Interviewer: The target is the NIF system FeS cluster assembly NifU C-terminal domain-containing protein.

Target sequence: MALYDDVKNVIDKLRPFLQRDGGDCELVAVEDGIVKVRLVGACGSCPGATMTLKNGIERALKEELPGQIVEVQQVR

Starting binder: PPSPSQRALARLHDEGERLLRRLAAENGFSEDELDGAQAEMFSFYLILILRVMRDPSPASLRRAAAEMRAFVRREVAKAAASR

Predicted complex (target, then binder):
Amino acid sequence: MALYDDVKNVIDKLRPFLQRDGGDCELVAVEDGIVKVRLVGACGSCPGATMTLKNGIERALKEELPGQIVEVQQVR
Amino acid sequence: PPSPSQRALARLHDEGERLLRRLAAENGFSEDELDGAQAEMFSFYLILILRVMRDPSPASLRRAAAEMRAFVRREVAKAAASR
Repeated sequence: MALYDDVKNVIDKLRPFLQRDGGDCELVAVEDGIVKVRLVGACGSCPGATMTLKNGIERALKEELPGQIVEVQQVR
Repeated sequence: PPSPSQRALARLHDEGERLLRRLAAENGFSEDELDGAQAEMFSFYLILILRVMRDPSPASLRRAAAEMRAFVRREVAKAAASR
């Protein structure tokens, strides 16, 4: 519960900037430190750019919430 | 409407983008190489956004701008060395 709220807070801070570039990141679930997101927009349809965005979100979450994030997974 | 911090962070990204495009052109990057560098820069920008939001001061913005410029230069140098 607390981790979900912390992750949501971080993602919500990033979303306006993703949306400015035509993308978005929707938090779907947080389970055992695994953060499941839905990536939306043109970036979400390009495999290379999607992987880089997912990795960027993962790095940002790990920096913000050290020791609490296992990985970020993109879901449909 | 965007807050002053959101506008400043958007400008920081735009300035990083301009620098990246200039350096990429100087190094003869292909479209794919430029796309890759742009994606890496955007990923780093997400970290800078969170850092500035934690401390929204002019000094923090100046540090973030310097870090973005340094990051862009390193990414171009790495990509050029990998060719």

All structures and binding effects here are computed, not measured, and may be mistaken.

The first trial is Leu9Val/Leu46Tyr. In the starting binder, our initial reference, Leu9 rests on target Phe17, and Leu46 on target Leu14 and Ile57. Should I expect binding to stay intact or change?

Designer: Expect a large change for the worse. Val9 keeps its contact, while Tyr46 touches target Leu14, Leu18, Leu53 and Gly56 but not Ile57. The ring may fit poorly, since binder Phe42 also loses target Leu18.

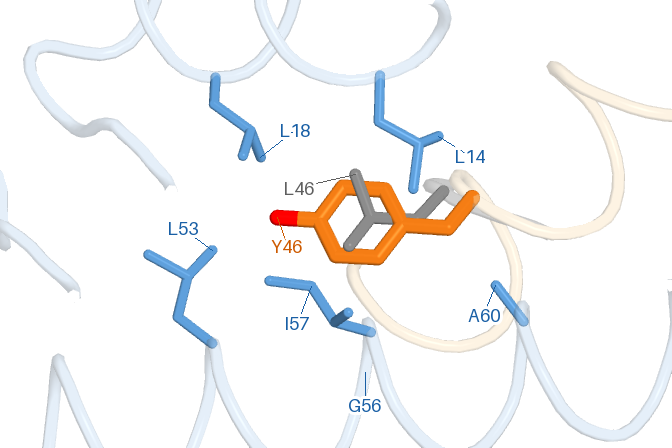
Leu46Tyr near target Leu14, Leu18, Leu53 and Ile57, with the old side chain gray, the new one orange and target residues blue. These views use one predicted model apiece and draw its polar contacts as dashes; the text goes by what most predictions agree on, which may be fewer bonds.

Interviewer: Binder Glu40 forms a salt bridge with target Arg59, and Leu50 nestles among target Val10, Lys13, Leu14 and Ala60. Does Glu40Tyr/Leu50Phe improve binding?

Designer: No, predicted binding is worse. Tyr40 trades the bridge for contact with target Thr52. Phe50 keeps leucine's partners and adds Glu64. Either the lost charge pair or the extra bulk could be responsible.

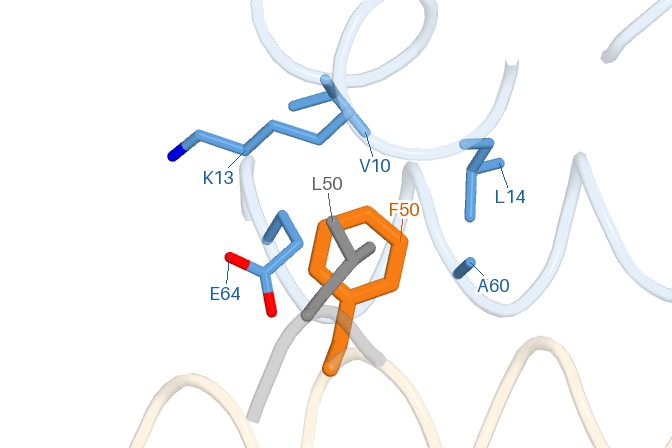
Leu50Phe among target Val10, Lys13, Leu14, Ala60 and Glu64.

Interviewer: Ile49Met/Leu50Lys changes that same leucine and binder Ile49, which lies against target Leu14 and Phe17. Is this variant predicted to bind more strongly?

Designer: No, it appears far weaker, and has no reliable modelled pose. I suspect the cost of putting lysine's charge into a largely hydrophobic pocket.

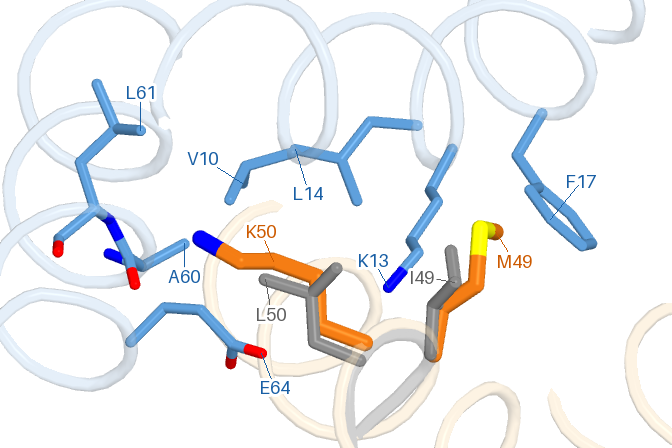
Ile49Met/Leu50Lys laid onto the reference pose, near target Val10, Lys13, Leu14 and Phe17.

Interviewer: Binder Leu46 touches target Leu14 and Ile57, and Arg51 pairs with target Glu63. What should I expect from Leu46Ile/Arg51Met?

Designer: A large predicted loss. Ile46 touches target Leu14 and Gly56 but misses Ile57, Met51 finds no lasting partner, and binder Leu50 loses target Lys13. Altered packing and the missing salt bridge may both contribute.

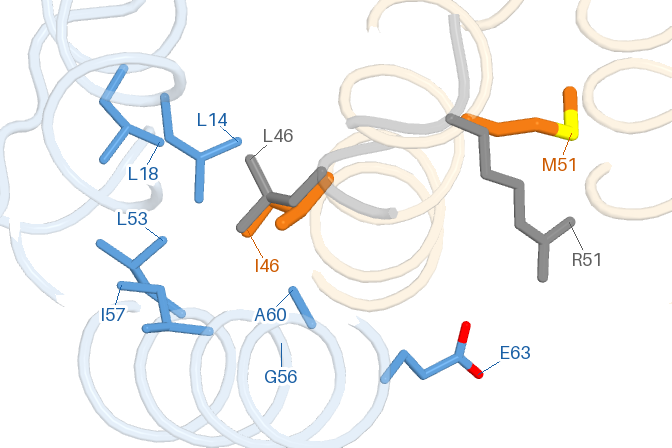
Leu46Ile/Arg51Met with target Leu14, Gly56, Ile57 and Glu63.

Interviewer: Glu40Gln/Leu50Tyr replaces the binder's partner for target Arg59 and its leucine beside target Val10 and Leu14. Does that help?

Designer: No, computed binding falls sharply, and the binder's placement becomes uncertain. Phenylalanine at 50 kept a pose, so tyrosine's hydroxyl may be hard to bury, though the accompanying mutation differs too.

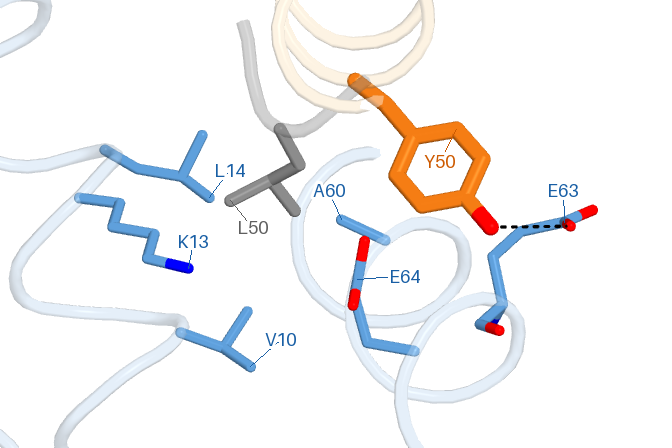
Leu50Tyr beside target Val10, Lys13, Leu14 and Ala60.

Interviewer: Glu40Gln/Leu50Asp alters the same salt bridge and pocket. Is stronger binding predicted?

Designer: No, it appears much weaker than the reference, again without a dependable pose. Aspartate is short and charged, probably a poor substitute for leucine's hydrophobic surface. Gln40's share of the loss is unknown.

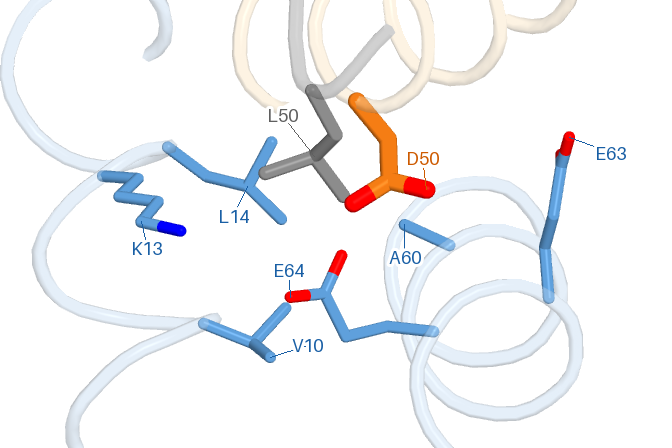
Leu50Asp near target Val10, Lys13, Leu14 and Glu64.

Interviewer: Binder Ile47 sits on target Ala60, and Arg51 bridges to target Glu63. Would Ile47Val/Arg51His leave binding intact?

Designer: The prediction is a change for the worse. Val47 keeps target Ala60 and adds Arg59, but His51 only grazes Glu63. Shorter and mostly neutral, histidine probably cannot replace arginine's charge pairing.

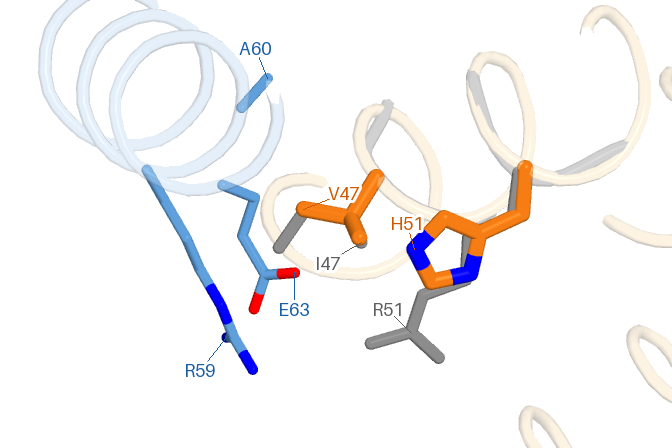
Ile47Val/Arg51His facing target Arg59, Ala60 and Glu63.

Interviewer: Leu50Arg/Arg54Ile changes the binder's pocket leucine and the arginine paired with target Glu64. Does it bind better?

Designer: No, it is predicted to bind far worse, with no trustworthy pose. The likely trouble is twofold: a charge enters a hydrophobic site, and the acidic residue next to it loses its partner.

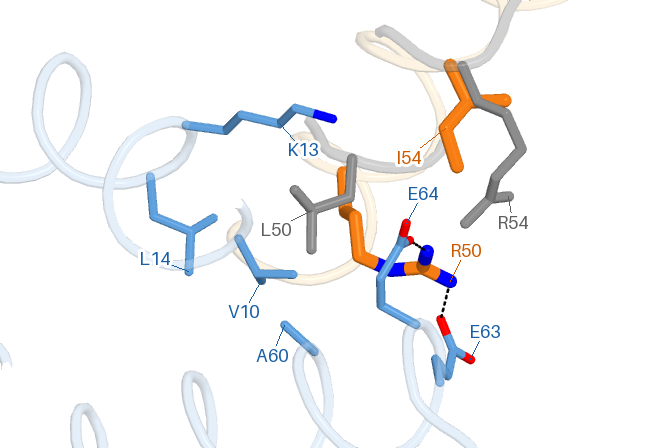
Leu50Arg/Arg54Ile near target Val10, Leu14, Glu63 and Glu64.

Interviewer: Binder Phe42 contacts target Leu18, Asp21 and Leu53, while Glu40 pairs with target Arg59. Is Glu40Lys/Phe42Trp predicted to bind more strongly?

Designer: No, it appears weaker. Lys40 makes no persistent contact. Trp42 keeps both target leucines and gains Cys43 and Thr52, but leaves Asp21. The charge reversal or the larger ring could explain the drop.

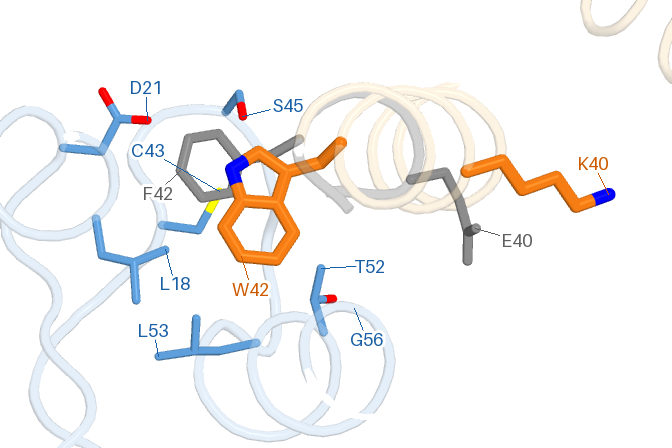
Glu40Lys/Phe42Trp with target Leu18, Asp21, Cys43, Thr52 and Leu53.

Interviewer: Binder Ile49 covers target Leu14 and Phe17, and Arg54 pairs with target Glu64. Should Ile49Glu/Arg54Tyr change binding?

Designer: Yes, greatly for the worse in the prediction, and no convincing pose emerges. Glutamate would put a charge against two hydrophobic side chains, while tyrosine cannot form the salt bridge.

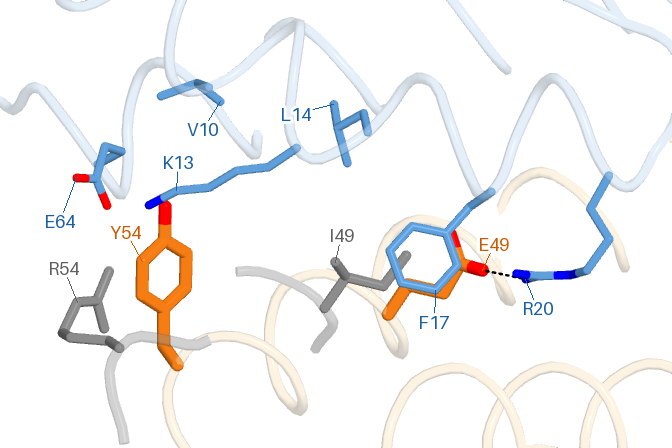
Ile49Glu/Arg54Tyr near target Leu14, Phe17 and Glu64.

Interviewer: Binder Phe42 lies on target Leu18, Asp21 and Leu53, and Ile47 on target Ala60. Does Phe42Lys/Ile47Asn improve things?

Designer: No, modelled binding declines. Lys42 forms a salt bridge with target Asp21 but abandons both leucines. Asn47 hydrogen-bonds to the backbone of target Ala60, while binder Arg51 loses its bridge to target Glu63. The new polar contacts apparently do not repay those losses.

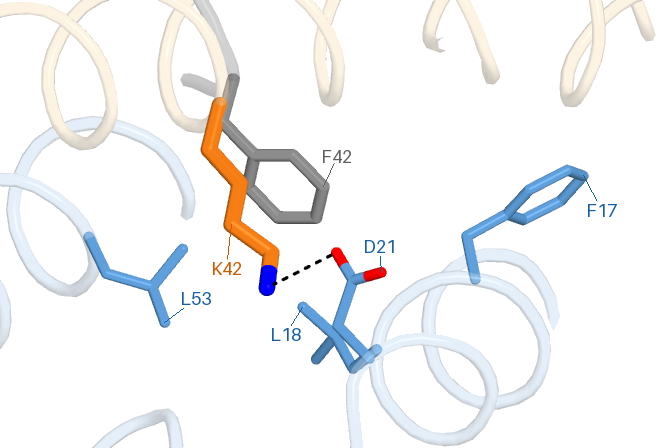
Phe42Lys beside target Phe17, Leu18, Asp21 and Leu53.

Interviewer: Binder Ala10 touches target Arg20, and Leu46 touches target Leu14 and Ile57. Is Ala10Arg/Leu46Val predicted to bind more tightly?

Designer: No, it appears weaker. Arg10 brings its positive charge close to target Arg20, which probably repels it. Val46 keeps both partners but, being smaller, may fill the space less well.

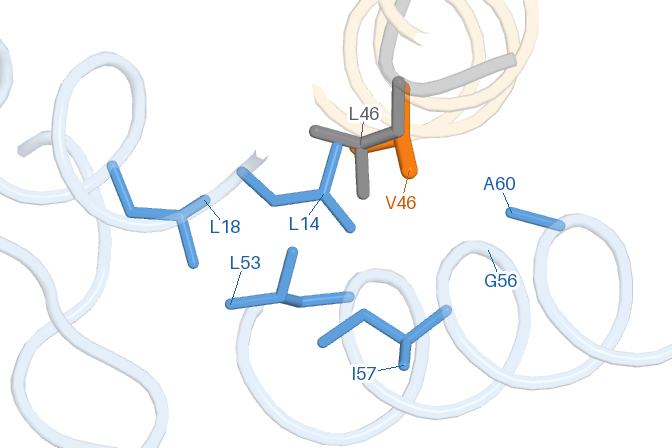
Leu46Val among target Leu14, Leu18, Leu53 and Ile57.

Interviewer: Binder Leu9 and Ile49 both touch target Phe17, and Ile49 also meets target Leu14. Should I expect Leu9Met/Ile49Leu to preserve binding?

Designer: No, expect a large decline. Both new residues keep the same partners, so the contacts don't explain it. Exact side-chain shape may matter here.

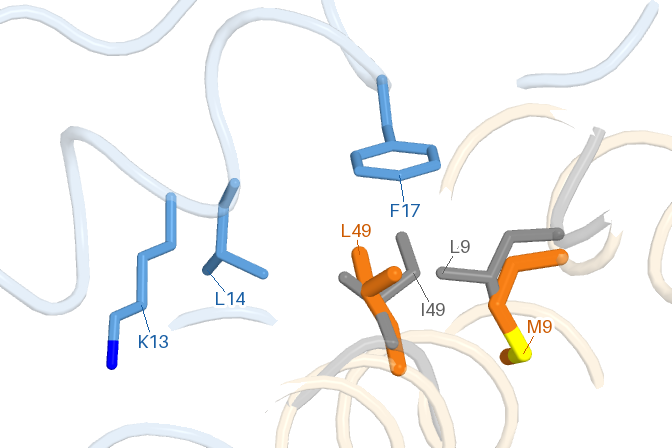
Leu9Met/Ile49Leu around target Lys13, Leu14 and Phe17.

Interviewer: Binder His13 only brushes target Arg20 and Asp21, while Leu50 fills the pocket by target Val10 and Leu14. Does His13Phe/Leu50Asn bind better?

Designer: No, far worse by prediction. Phe13 hardly reaches target Arg20. Asn50 hydrogen-bonds to target Glu64 but gives up all of leucine's packing, probably the main cost.

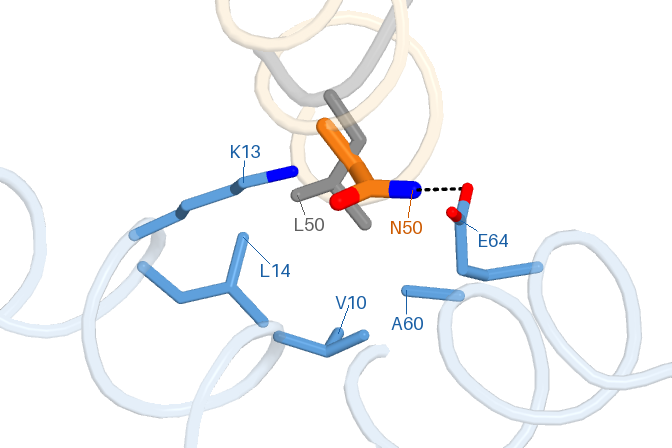
Leu50Asn with target Val10, Lys13, Leu14, Ala60 and Glu64.

Interviewer: Binder Pro1 has no stable target contact, and Met53 leans on target Lys13 and Phe17. Is Pro1Ser/Met53Asp predicted to bind more strongly?

Designer: Yes, it appears stronger, and becomes the reference. Asp53 lets go of target Phe17 but keeps touching Lys13, now with a salt bridge. Ser1 makes no steady contact, so the charge pair is the likelier cause, although neither mutation appears alone.

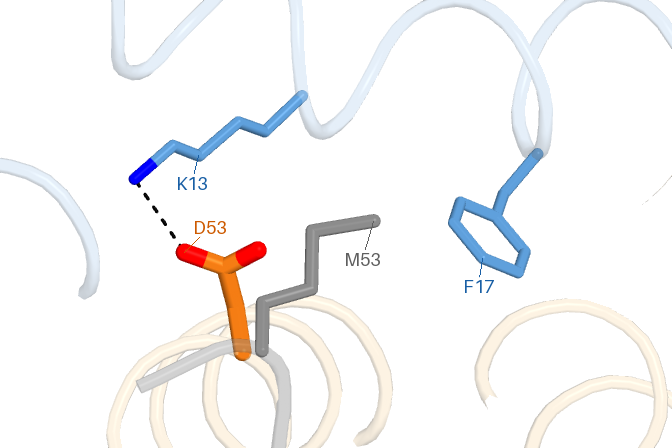
Met53Asp next to target Lys13 and Phe17.

Interviewer: On that reference comes Ala10Phe/Arg83Gln. Binder Ala10 touches target Arg20, and Arg83 has no regular partner. Should binding hold or change?

Designer: It should change for the better, according to the prediction, and both mutations join the reference. Phe10 contacts target Phe17 as well as Arg20, and binder Leu46 gains target Gly56. Gln83 remains unengaged. The ring plausibly adds hydrophobic packing and suits arginine's positive charge, though its effect is not isolated.

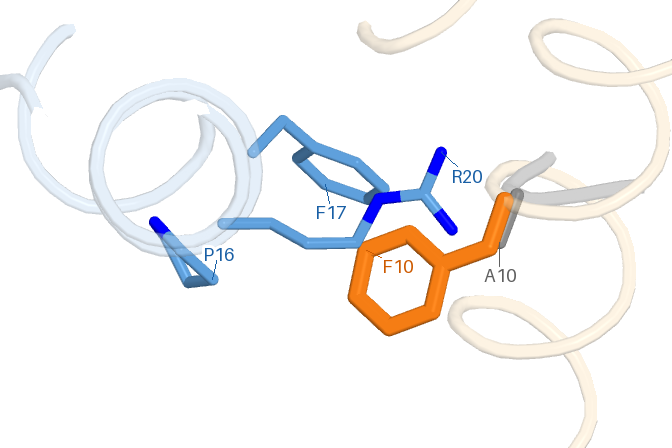
Ala10Phe beside target Pro16, Phe17 and Arg20.

Interviewer: Binder Ser3 makes no lasting contact, and His13 skims target Arg20 and Asp21. Does Ser3Thr/His13Arg improve binding?

Designer: No, predicted binding stays about the same, so the reference stands. Thr3 stays unengaged, and Arg13 forms a salt bridge with target Asp21. Binder Glu40 also bridges to target Arg59, a pairing absent from the current reference model. However, binder Phe42 loses target Asp21, and Ile47 and Leu50 lose target Ala60, so gains and losses may cancel.

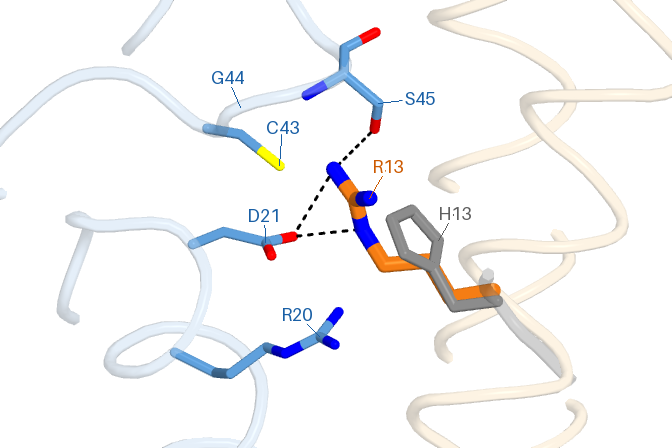
His13Arg near target Arg20 and Asp21.

Interviewer: Which design is best overall?

Designer: The one carrying Pro1Ser/Ala10Phe/Met53Asp/Arg83Gln. It is predicted to bind far better than the start, with a confidently modelled interface.

Its sequence: SPSPSQRALFRLHDEGERLLRRLAAENGFSEDELDGAQAEMFSFYLILILRVDRDPSPASLRRAAAEMRAFVRREVAKAAASQ

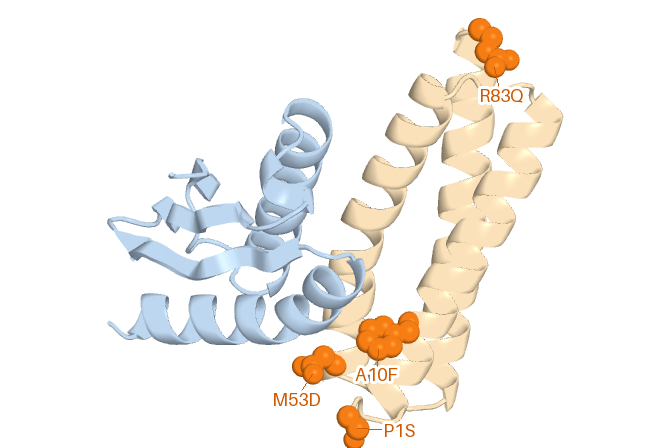
The final complex, with the target pale blue, the binder pale orange and side chains that differ from the start as orange spheres.

Interviewer: What does this target want from a binder?

Designer: The predictions favor a closely fitted hydrophobic core on the binder's second helix: Phe42 on target Leu18 and Leu53, Leu46 on target Leu14 and Ile57, Ile47 on target Ala60, Ile49 on target Leu14 and Phe17, and Leu50 among target Val10, Leu14 and Ala60. From the first helix, Leu9 and an aromatic residue at 10 help cover target Phe17.

Around that core, they favor complementary charges: binder Asp14 with target Arg20, Asp53 with target Lys13, Arg51 with target Glu63, and Arg54 with target Glu64.

They disfavor polar or charged residues in the core, especially at binder position 50, a positive charge beside target Arg20, and removing the binder arginines that face those glutamates. Even conservative swaps at binder positions 46 and 49 came with predicted losses. Because mutations came in pairs, these preferences for single positions remain inferences.